Substitutions in a nanobody directed at a Sutterella thioredoxin family protein

The starting design was a 119-residue nanobody (VHH), modelled with all three CDR loops against a largely helical face of a thioredoxin family protein from Sutterella. All structures were computed, and each effect on binding was judged from a prediction of the interface rather than measured.

Target sequence: MSDSRAILELTRRIASGSPVFLFFSGSWCGACRAMKPLFLSAAKNHSARAEFAVADIEEATYLAADCGVSSLPAIVFFKGGEDVDMLAGRFAAGELEAFITRMLA

Starting nanobody sequence: QVKLQESGGGLVQPGGSLRLSCASSVPLVDLARIGWYRQAPGKQRELVAGIRLFNKIDYADSVKGRFTISRDDAKNTVFLQMNSLTTEDTAVYYCNAILVADRSGENYWGQGTQVTVSS

Predicted starting complex, target first:
């Protein structure tokens, strides 16, 4: 999900109001490599209620900037066409699960 | 390629109002940035008002409370409502846009529309 078409189509779905968890990653980011499997694992358990997507920050620079991402990794939740909240940095699986549960409540 | 066409400029007395339009050749949802800059004679081009992703809006301090930026996604058009105009608002107003999915961050500019505030 890191090419320009994919970012454009994701942005359109966000703008339409679809609930989306977006994991921002970078190829140089060791923490991103460590946290991404936790994100993808959580996605399997919650995909019926929201979209879970991964974006390369070099492909999604303006998207990241406009929702306040200043460091990687970061997970931003979008609903109703707006950024709602963020989980930034390293996280444990339980922290991620709590974040997802809180956003989808 | 994004093509931008401004309209609505003209001559107006101090205290008057104008509404500028910028028609985009692409859907506005494809734009990471769209908005208005202005350039007065002898001055640098400056941001007036802009819409970022997720409808986050910026205004220059000098126009806050007097100007309102808005968009009509169905018409691919952005508007600038300018109220309480003063002679210091005299400038060429340019529409500017950046695509959401462009690594280069290329800026697209319209040709500009003149706004003259004069008694």
């Amino acid at each position: 999900m890191s090419d320009s078409r994919a970012i454009l189509e994701l942005t359109r779905r966000i703008a339409s109001g679809s609930p989306v968890f977006l994991f921002f990653s970078g190829s140089w980011c060791g923490a991103c490599r460590a946290m991404k499997p936790l994100f993808l694992s959580a996605a399997k358990n919650h995909s019926a209620r929201a979209e879970f997507a991964v974006a390369d920050i070099e492909e999604a620079t303006y998207l990241a900037a406009d929702c306040g991402v200043s460091s990687l990794p970061a997970i931003v939740f979008f609903k109703g066409g707006e950024d709602v909240d963020m989980l930034a940095g390293r996280f444990a699986a339980g922290e991620l699960e709590a974040f997802i549960t809180r956003m989808l409540a | 390629q994004v093509k931008l066409q401004e309209s609505g400029g003209g001559l107006v007395q101090p205290g008057g109002s104008l509404r500028l339009s910028c028609a985009s050749s692409v859907p506005l949802v494809d734009l990471a940035r769209i908005g208005w800059y202005r350039q007065a004679p002898g001055k640098q081009r400056e941001l007036v008002a802009g819409i970022r992703l997720f409808n986050k809006i910026d205004y220059a301090d000098s126009v806050k409370g007097r100007f309102t930026i808005s968009r009509d996604d169905a018409k691919n058009t952005v508007f600038l409502q300018m109220n309480s105009l003063t002679t210091e608002d005299t400038a060429v107003y340019y529409c500017n846009a950046i695509l959401v999915a462009d690594r280069s961050g290329e800026n697209y500019w319209g040709q500009g529309t003149q706004v003259t505030v004069s008694s």

Residues are numbered sequentially along each chain, not by an antibody scheme. In CDR1, D30 lay against target L8 and formed a salt bridge with R12, while A32 and R33 rested on target Y62. Binder R33 and R52 both paired with target D66. In CDR2, L53 contacted target Y62, L63 and D66, F54 lay against target I14, L63, D66 and F78, and K56 reached the target's D66 backbone and D83. In CDR3, I98 met target Y62, V100 met L8 and T11, A101 met S4, and R103 paired with E58 and E59. Each step altered the nanobody and was compared with the current lead, the best design up to that point.

Step 1, A32→F/R52→L, was predicted to weaken binding greatly. Binder A32 had sat against target Y62 and R52 had paired with D66, but the variant had no reliable docked arrangement. Crowding by the phenyl ring and loss of the positive charge were both plausible causes.

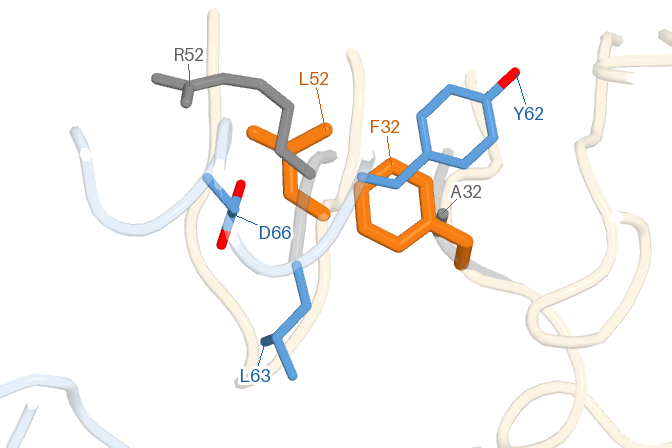
A32→F/R52→L near target Y62, L63 and D66, with old side chains in gray, new ones in orange and target residues in blue. Here and below, any dashes link polar atoms that lie close in one sampled model; the text counts only contacts that most of the models share.

In step 2, R52→K alone was predicted to bind more tightly, and it became the current lead. Lysine stayed against target D66 without the arginine's salt bridge, and binder F54 gained contact with target C67. That salt bridge was evidently dispensable, and the slimmer cation may have let CDR2 settle better.

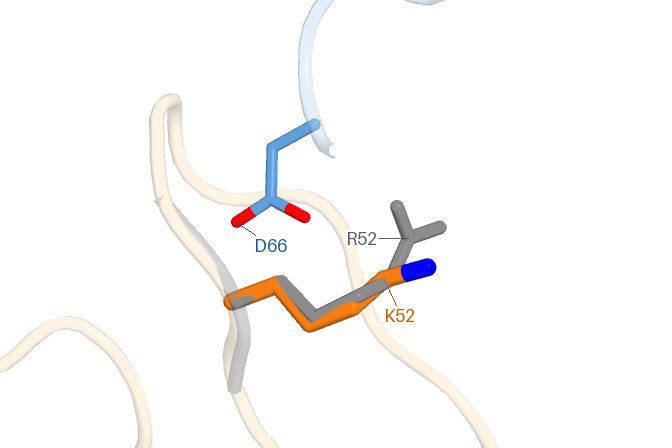
R52→K beside target D66.

V29→D, in step 3, was predicted to weaken binding. Valine had packed against target R12, whereas aspartate only grazed L8 and formed no salt bridge with the arginine. Binder A101 picked up target I7, but F54 lost C67. Nonpolar contact with R12 seemed more useful here than an opposite charge.

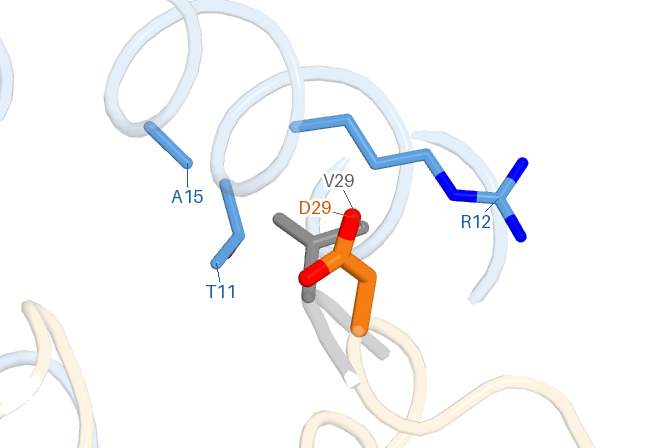
V29→D near target T11, R12 and A15.

Step 4 introduced R33→I, which was predicted to bind far more weakly. The arginine had both lain against target Y62 and formed a salt bridge with D66, and without it the nanobody could not be placed with confidence. A short, branched hydrocarbon probably could not replace that combination of reach and charge.

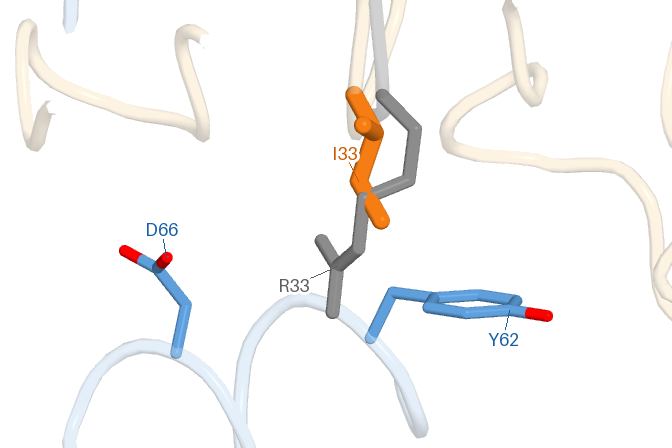
R33→I with target Y62 and D66.

For V29→D/K52→Y in step 5, the prediction was much weaker binding. Binder V29 had contacted target R12 and K52 had contacted D66, and no dependable complex emerged after the change. Since V29→D alone had cost less, the bulky, uncharged tyrosine probably added to the damage.

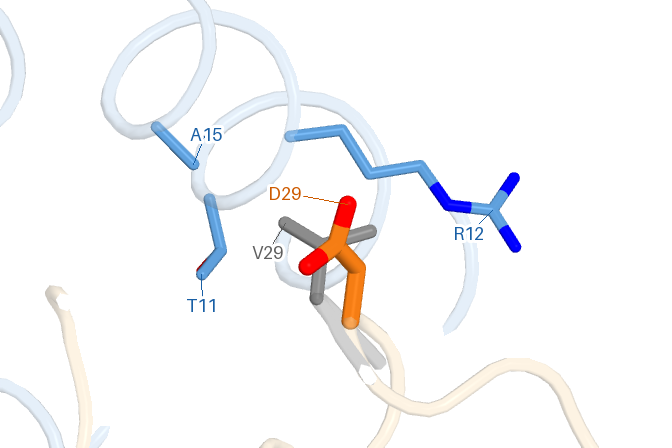
V29→D, one of the two substitutions, beside target T11, R12 and A15.

Step 6, F54→H, was predicted to weaken binding sharply. Phenylalanine had occupied a mostly nonpolar patch formed by target I14, L63, C67 and F78, alongside D66. The histidine variant's placement was uncertain, suggesting that a smaller, polar ring suited this patch poorly.

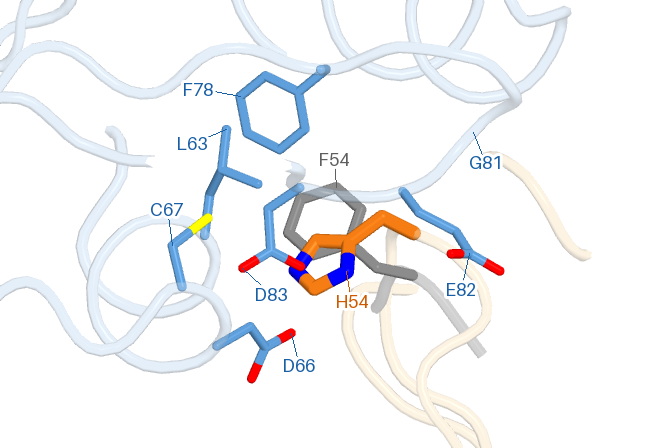
F54→H among target L63, D66, C67, F78 and D83.

With K56→F in step 7, the nanobody was predicted to bind much more weakly. Lysine had donated a hydrogen bond to the backbone of target D66 and formed a salt bridge with D83. Phenylalanine can do neither, and it only brushed D66. Binder K52 also lost its contact with D66, while A101 gained one with target I7.

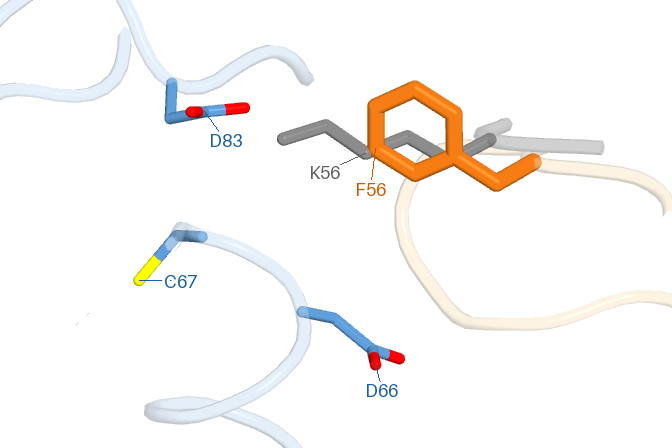
K56→F near target D66, C67 and D83.

Step 8 combined F54→M/A101→S and was predicted to strengthen binding, so both were carried forward. Methionine kept target L63, D66 and F78, gave up I14 and C67, and reached E82 and D83. Serine lay against target S4, as alanine had. A flexible, nonpolar side chain may have fitted the patch better than a rigid ring, although neither substitution was tested alone.

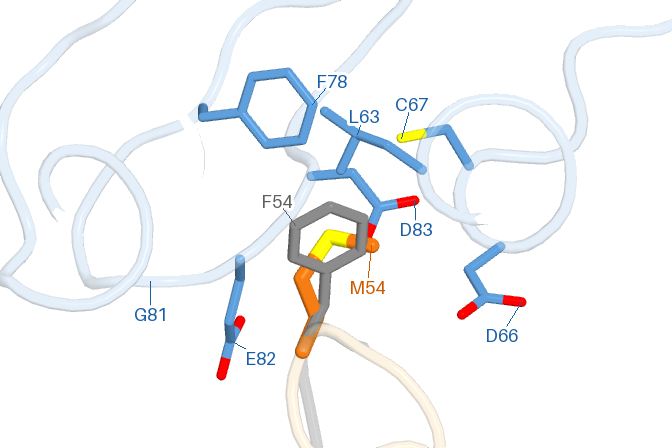
F54→M, from this pair, with target L63, D66, F78, E82 and D83.

K56→R/V100→I, in step 9, was predicted to bind more weakly. Arginine reproduced the lysine's hydrogen bond to the target D66 backbone and its salt bridge with D83, and isoleucine contacted target L8 and T11 as valine had. The contacts therefore did not explain the decline.

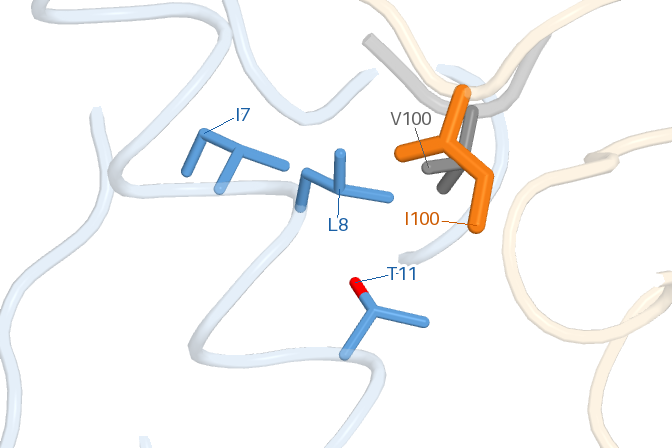
V100→I, one of the paired changes, against target I7, L8 and T11.

In step 10, L53→R/D102→L was predicted to weaken binding severely. Binder L53 had packed against target Y62 and L63 and hydrogen-bonded through its backbone to D66, while D102 had hardly reached Y62. No trustworthy binding geometry remained. A charge in the leucine's nonpolar seat was a likely cause, but it was not separated from the CDR3 change.

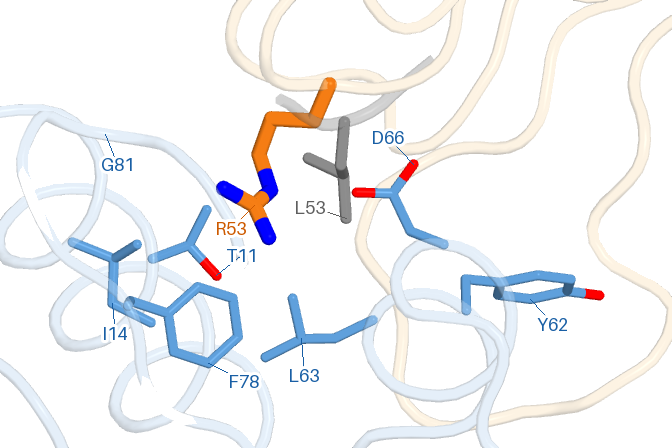
L53→R amid target T11, I14, Y62, L63, D66 and F78.

Step 11, S101→E/R103→A, also gave a prediction of far weaker binding. Binder S101 had rested on target S4, and R103 in the current lead had paired with E59. The variant did not dock convincingly. Adding an acid while removing a base may have made CDR3 too negative for the nearby target E58 and E59.

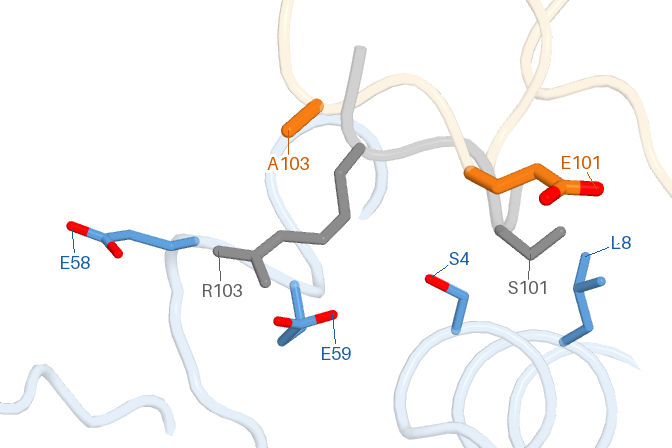
S101→E/R103→A near target S4, L8, E58 and E59.

R103→P/N107→Q, in step 12, was predicted to bind more tightly and became the current lead. Proline gave up the salt bridge with target E59 and only skimmed E58, E59, T61 and Y62. Binder position 107 had no persistent target contact before or after. The contacts did not account for the gain, though proline may have stiffened CDR3 in a useful shape. The result also argued against the lost salt bridge as the sole cause in step 11.

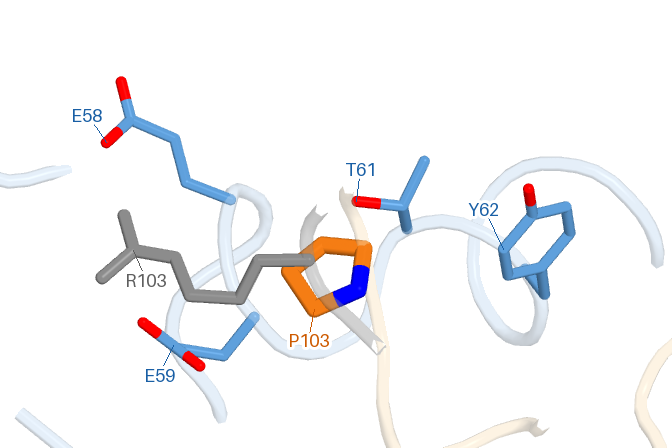
R103→P beside target E58, E59, T61 and Y62.

Step 13 tested D30→M/S101→N, and predicted binding was much weaker. Binder D30 had contacted target L8 and paired with R12, and S101 had touched S4. The modelled complex became unreliable. Methionine could not maintain the salt bridge, and asparagine may have been too large beside S4.

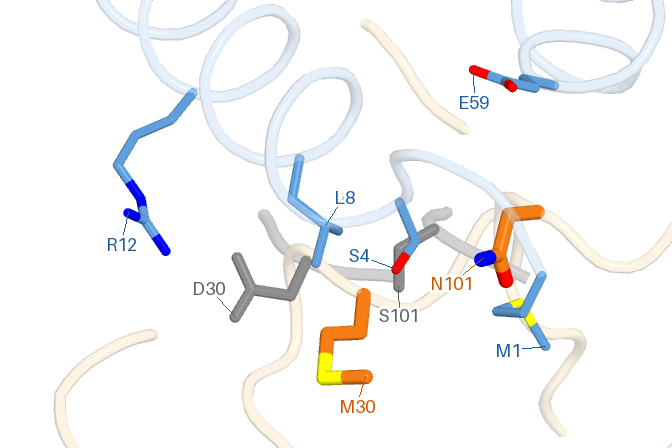
D30→M/S101→N with target S4, L8 and R12.

L99→I, in step 14, left predicted binding essentially unchanged and was not retained. Both isomers made only marginal contact with target Y62, consistent with a peripheral position. Binder S101 gained contact with target I7 without evident benefit.

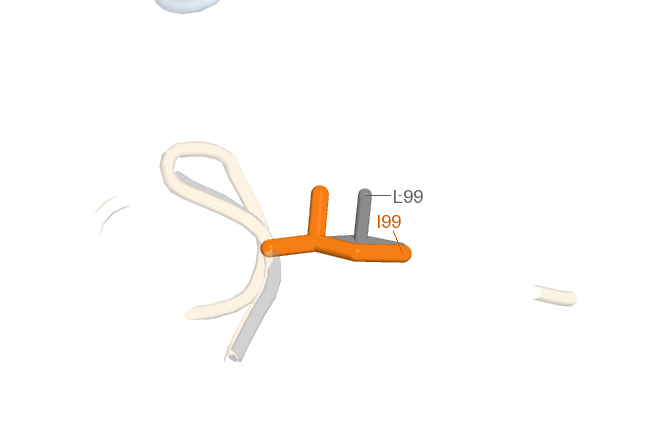
L99→I, with no target residue close enough to be drawn.

In step 15, R33→T/S101→A was predicted to weaken binding greatly. Threonine lost the arginine's hold on target Y62 and D66 and made no lasting contact of its own. Alanine still met target S4, and binder M54 gained C67. Because earlier leads had carried A101, and R33→I alone had been very costly, the loss of arginine was the likelier cause.

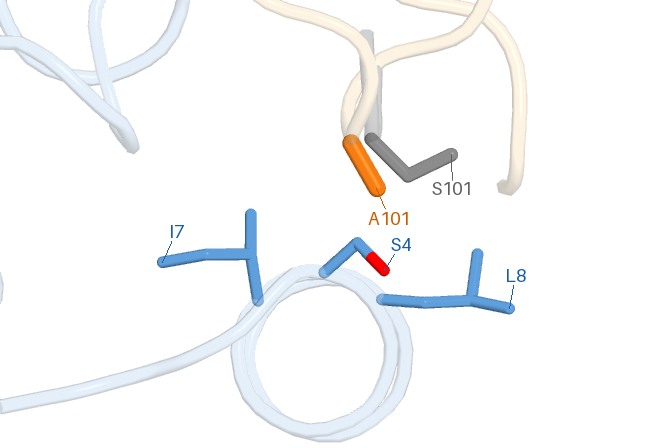
S101→A, one member of the pair, near target S4, I7 and L8.

The step 16 variant, R33→L/L53→F, was predicted to bind far more weakly. Both original residues had contacted target Y62 and D66, and their replacement left the docking unresolved. Losing R33 again could have been sufficient, so the step said little about phenylalanine at binder position 53.

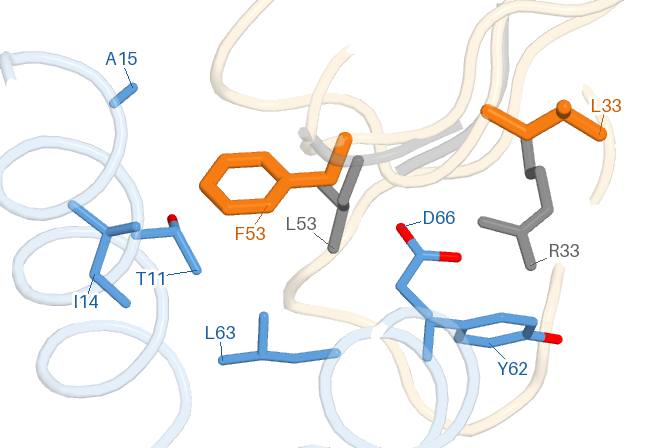
R33→L/L53→F near target Y62, L63 and D66.

Step 17, D30→E/P103→Y, was predicted to weaken binding drastically. Binder D30 had paired with target R12, and P103 had lightly touched the stretch from E58 to Y62. No credible complex was obtained even though the negative charge was kept. The longer acid may have been misaligned, or tyrosine may have disturbed CDR3.

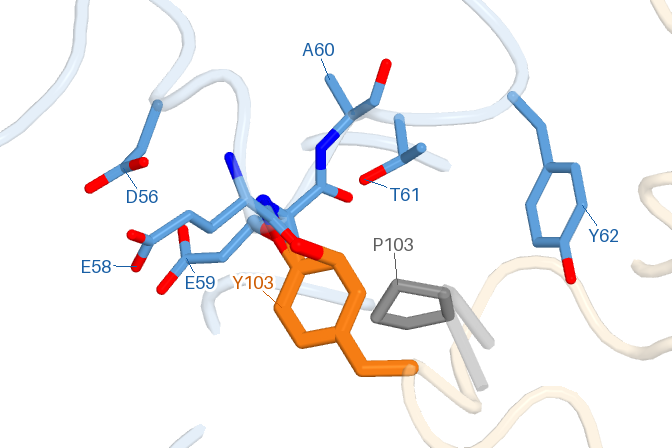
P103→Y, from this pair, alongside target E58, E59, T61 and Y62.

A32→L/K56→R, in step 18, was predicted to bind much more weakly. Binder A32 had lain against target Y62 and K56 had engaged D66 and D83, but the variant's position was ill-defined. R56 had preserved those interactions in step 9, so suspicion fell mainly on the larger residue at position 32, echoing step 1.

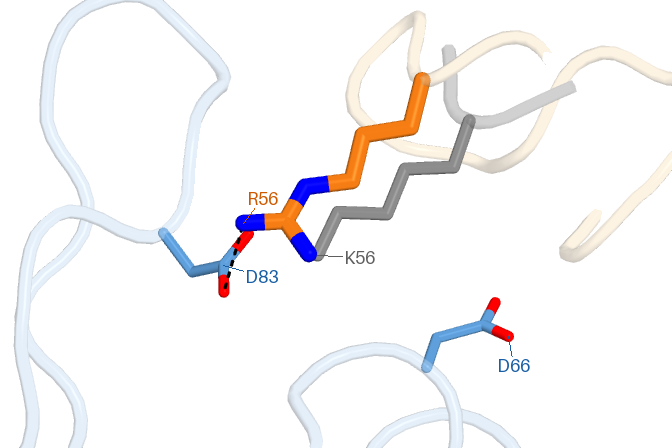
K56→R, one of the two changes, with target D66 and D83.

For step 19, V100→E/S101→L, a large weakening of binding was predicted. Glutamate stayed against target T11 and hydrogen-bonded to it, but lost the valine's contact with L8. Leucine touched both target S4 and L8, while binder M54 lost E82. The new contacts apparently did not offset the cost, perhaps that of placing a charge on a partly nonpolar helix face.

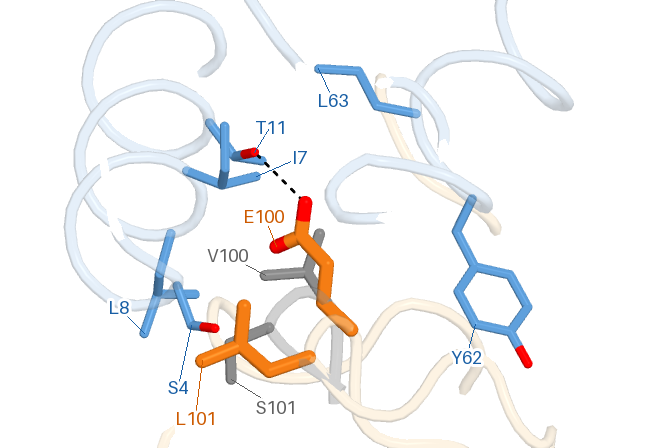
V100→E/S101→L against target S4, I7, L8 and T11.

The best design overall was the one from step 12, carrying R52→K/F54→M/A101→S/R103→P/N107→Q. It was predicted to bind far more tightly than the starting design, and its interface was modelled with confidence.

Final nanobody sequence: QVKLQESGGGLVQPGGSLRLSCASSVPLVDLARIGWYRQAPGKQRELVAGIKLMNKIDYADSVKGRFTISRDDAKNTVFLQMNSLTTEDTAVYYCNAILVSDPSGEQYWGQGTQVTVSS

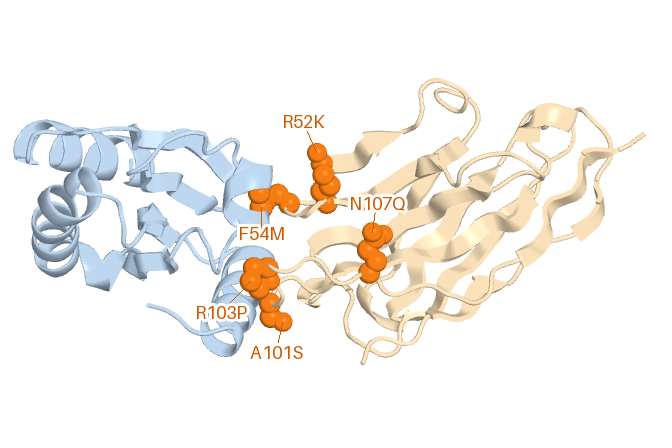
The whole final complex, with the target in pale blue, the binder in pale orange and side chains that differ from the start as orange spheres.

Taken together, the predictions favored a binder centred on target Y62 and D66. They favored arginine at binder position 33, spanning both, and lysine at 56, linking the D66 backbone and D83. At 52, lysine was preferred to arginine. Position 54 called for a sizeable nonpolar side chain against target F78, with methionine in the best design and histidine strongly disfavored. Binder L53 and I98 packed on Y62 throughout the successive leads, as far as the starting and final models showed, and a small residue such as alanine appeared to suit position 32.

Along the target's N-terminal helix, the predictions favored valine at binder position 29 against R12 and A15, aspartate at 30 paired with R12, valine at 100 on L8 and T11, and a small residue at 101 beside S4. Proline at 103 was accommodated without a salt bridge. They argued against removing the charge at 33 or 56 and against aspartate at 29. Less certainly, since the evidence came from paired substitutions, they disfavored replacing D30, adding bulk at 32 or 101, placing leucine or tyrosine at 52, and introducing a charge at 53 or 100.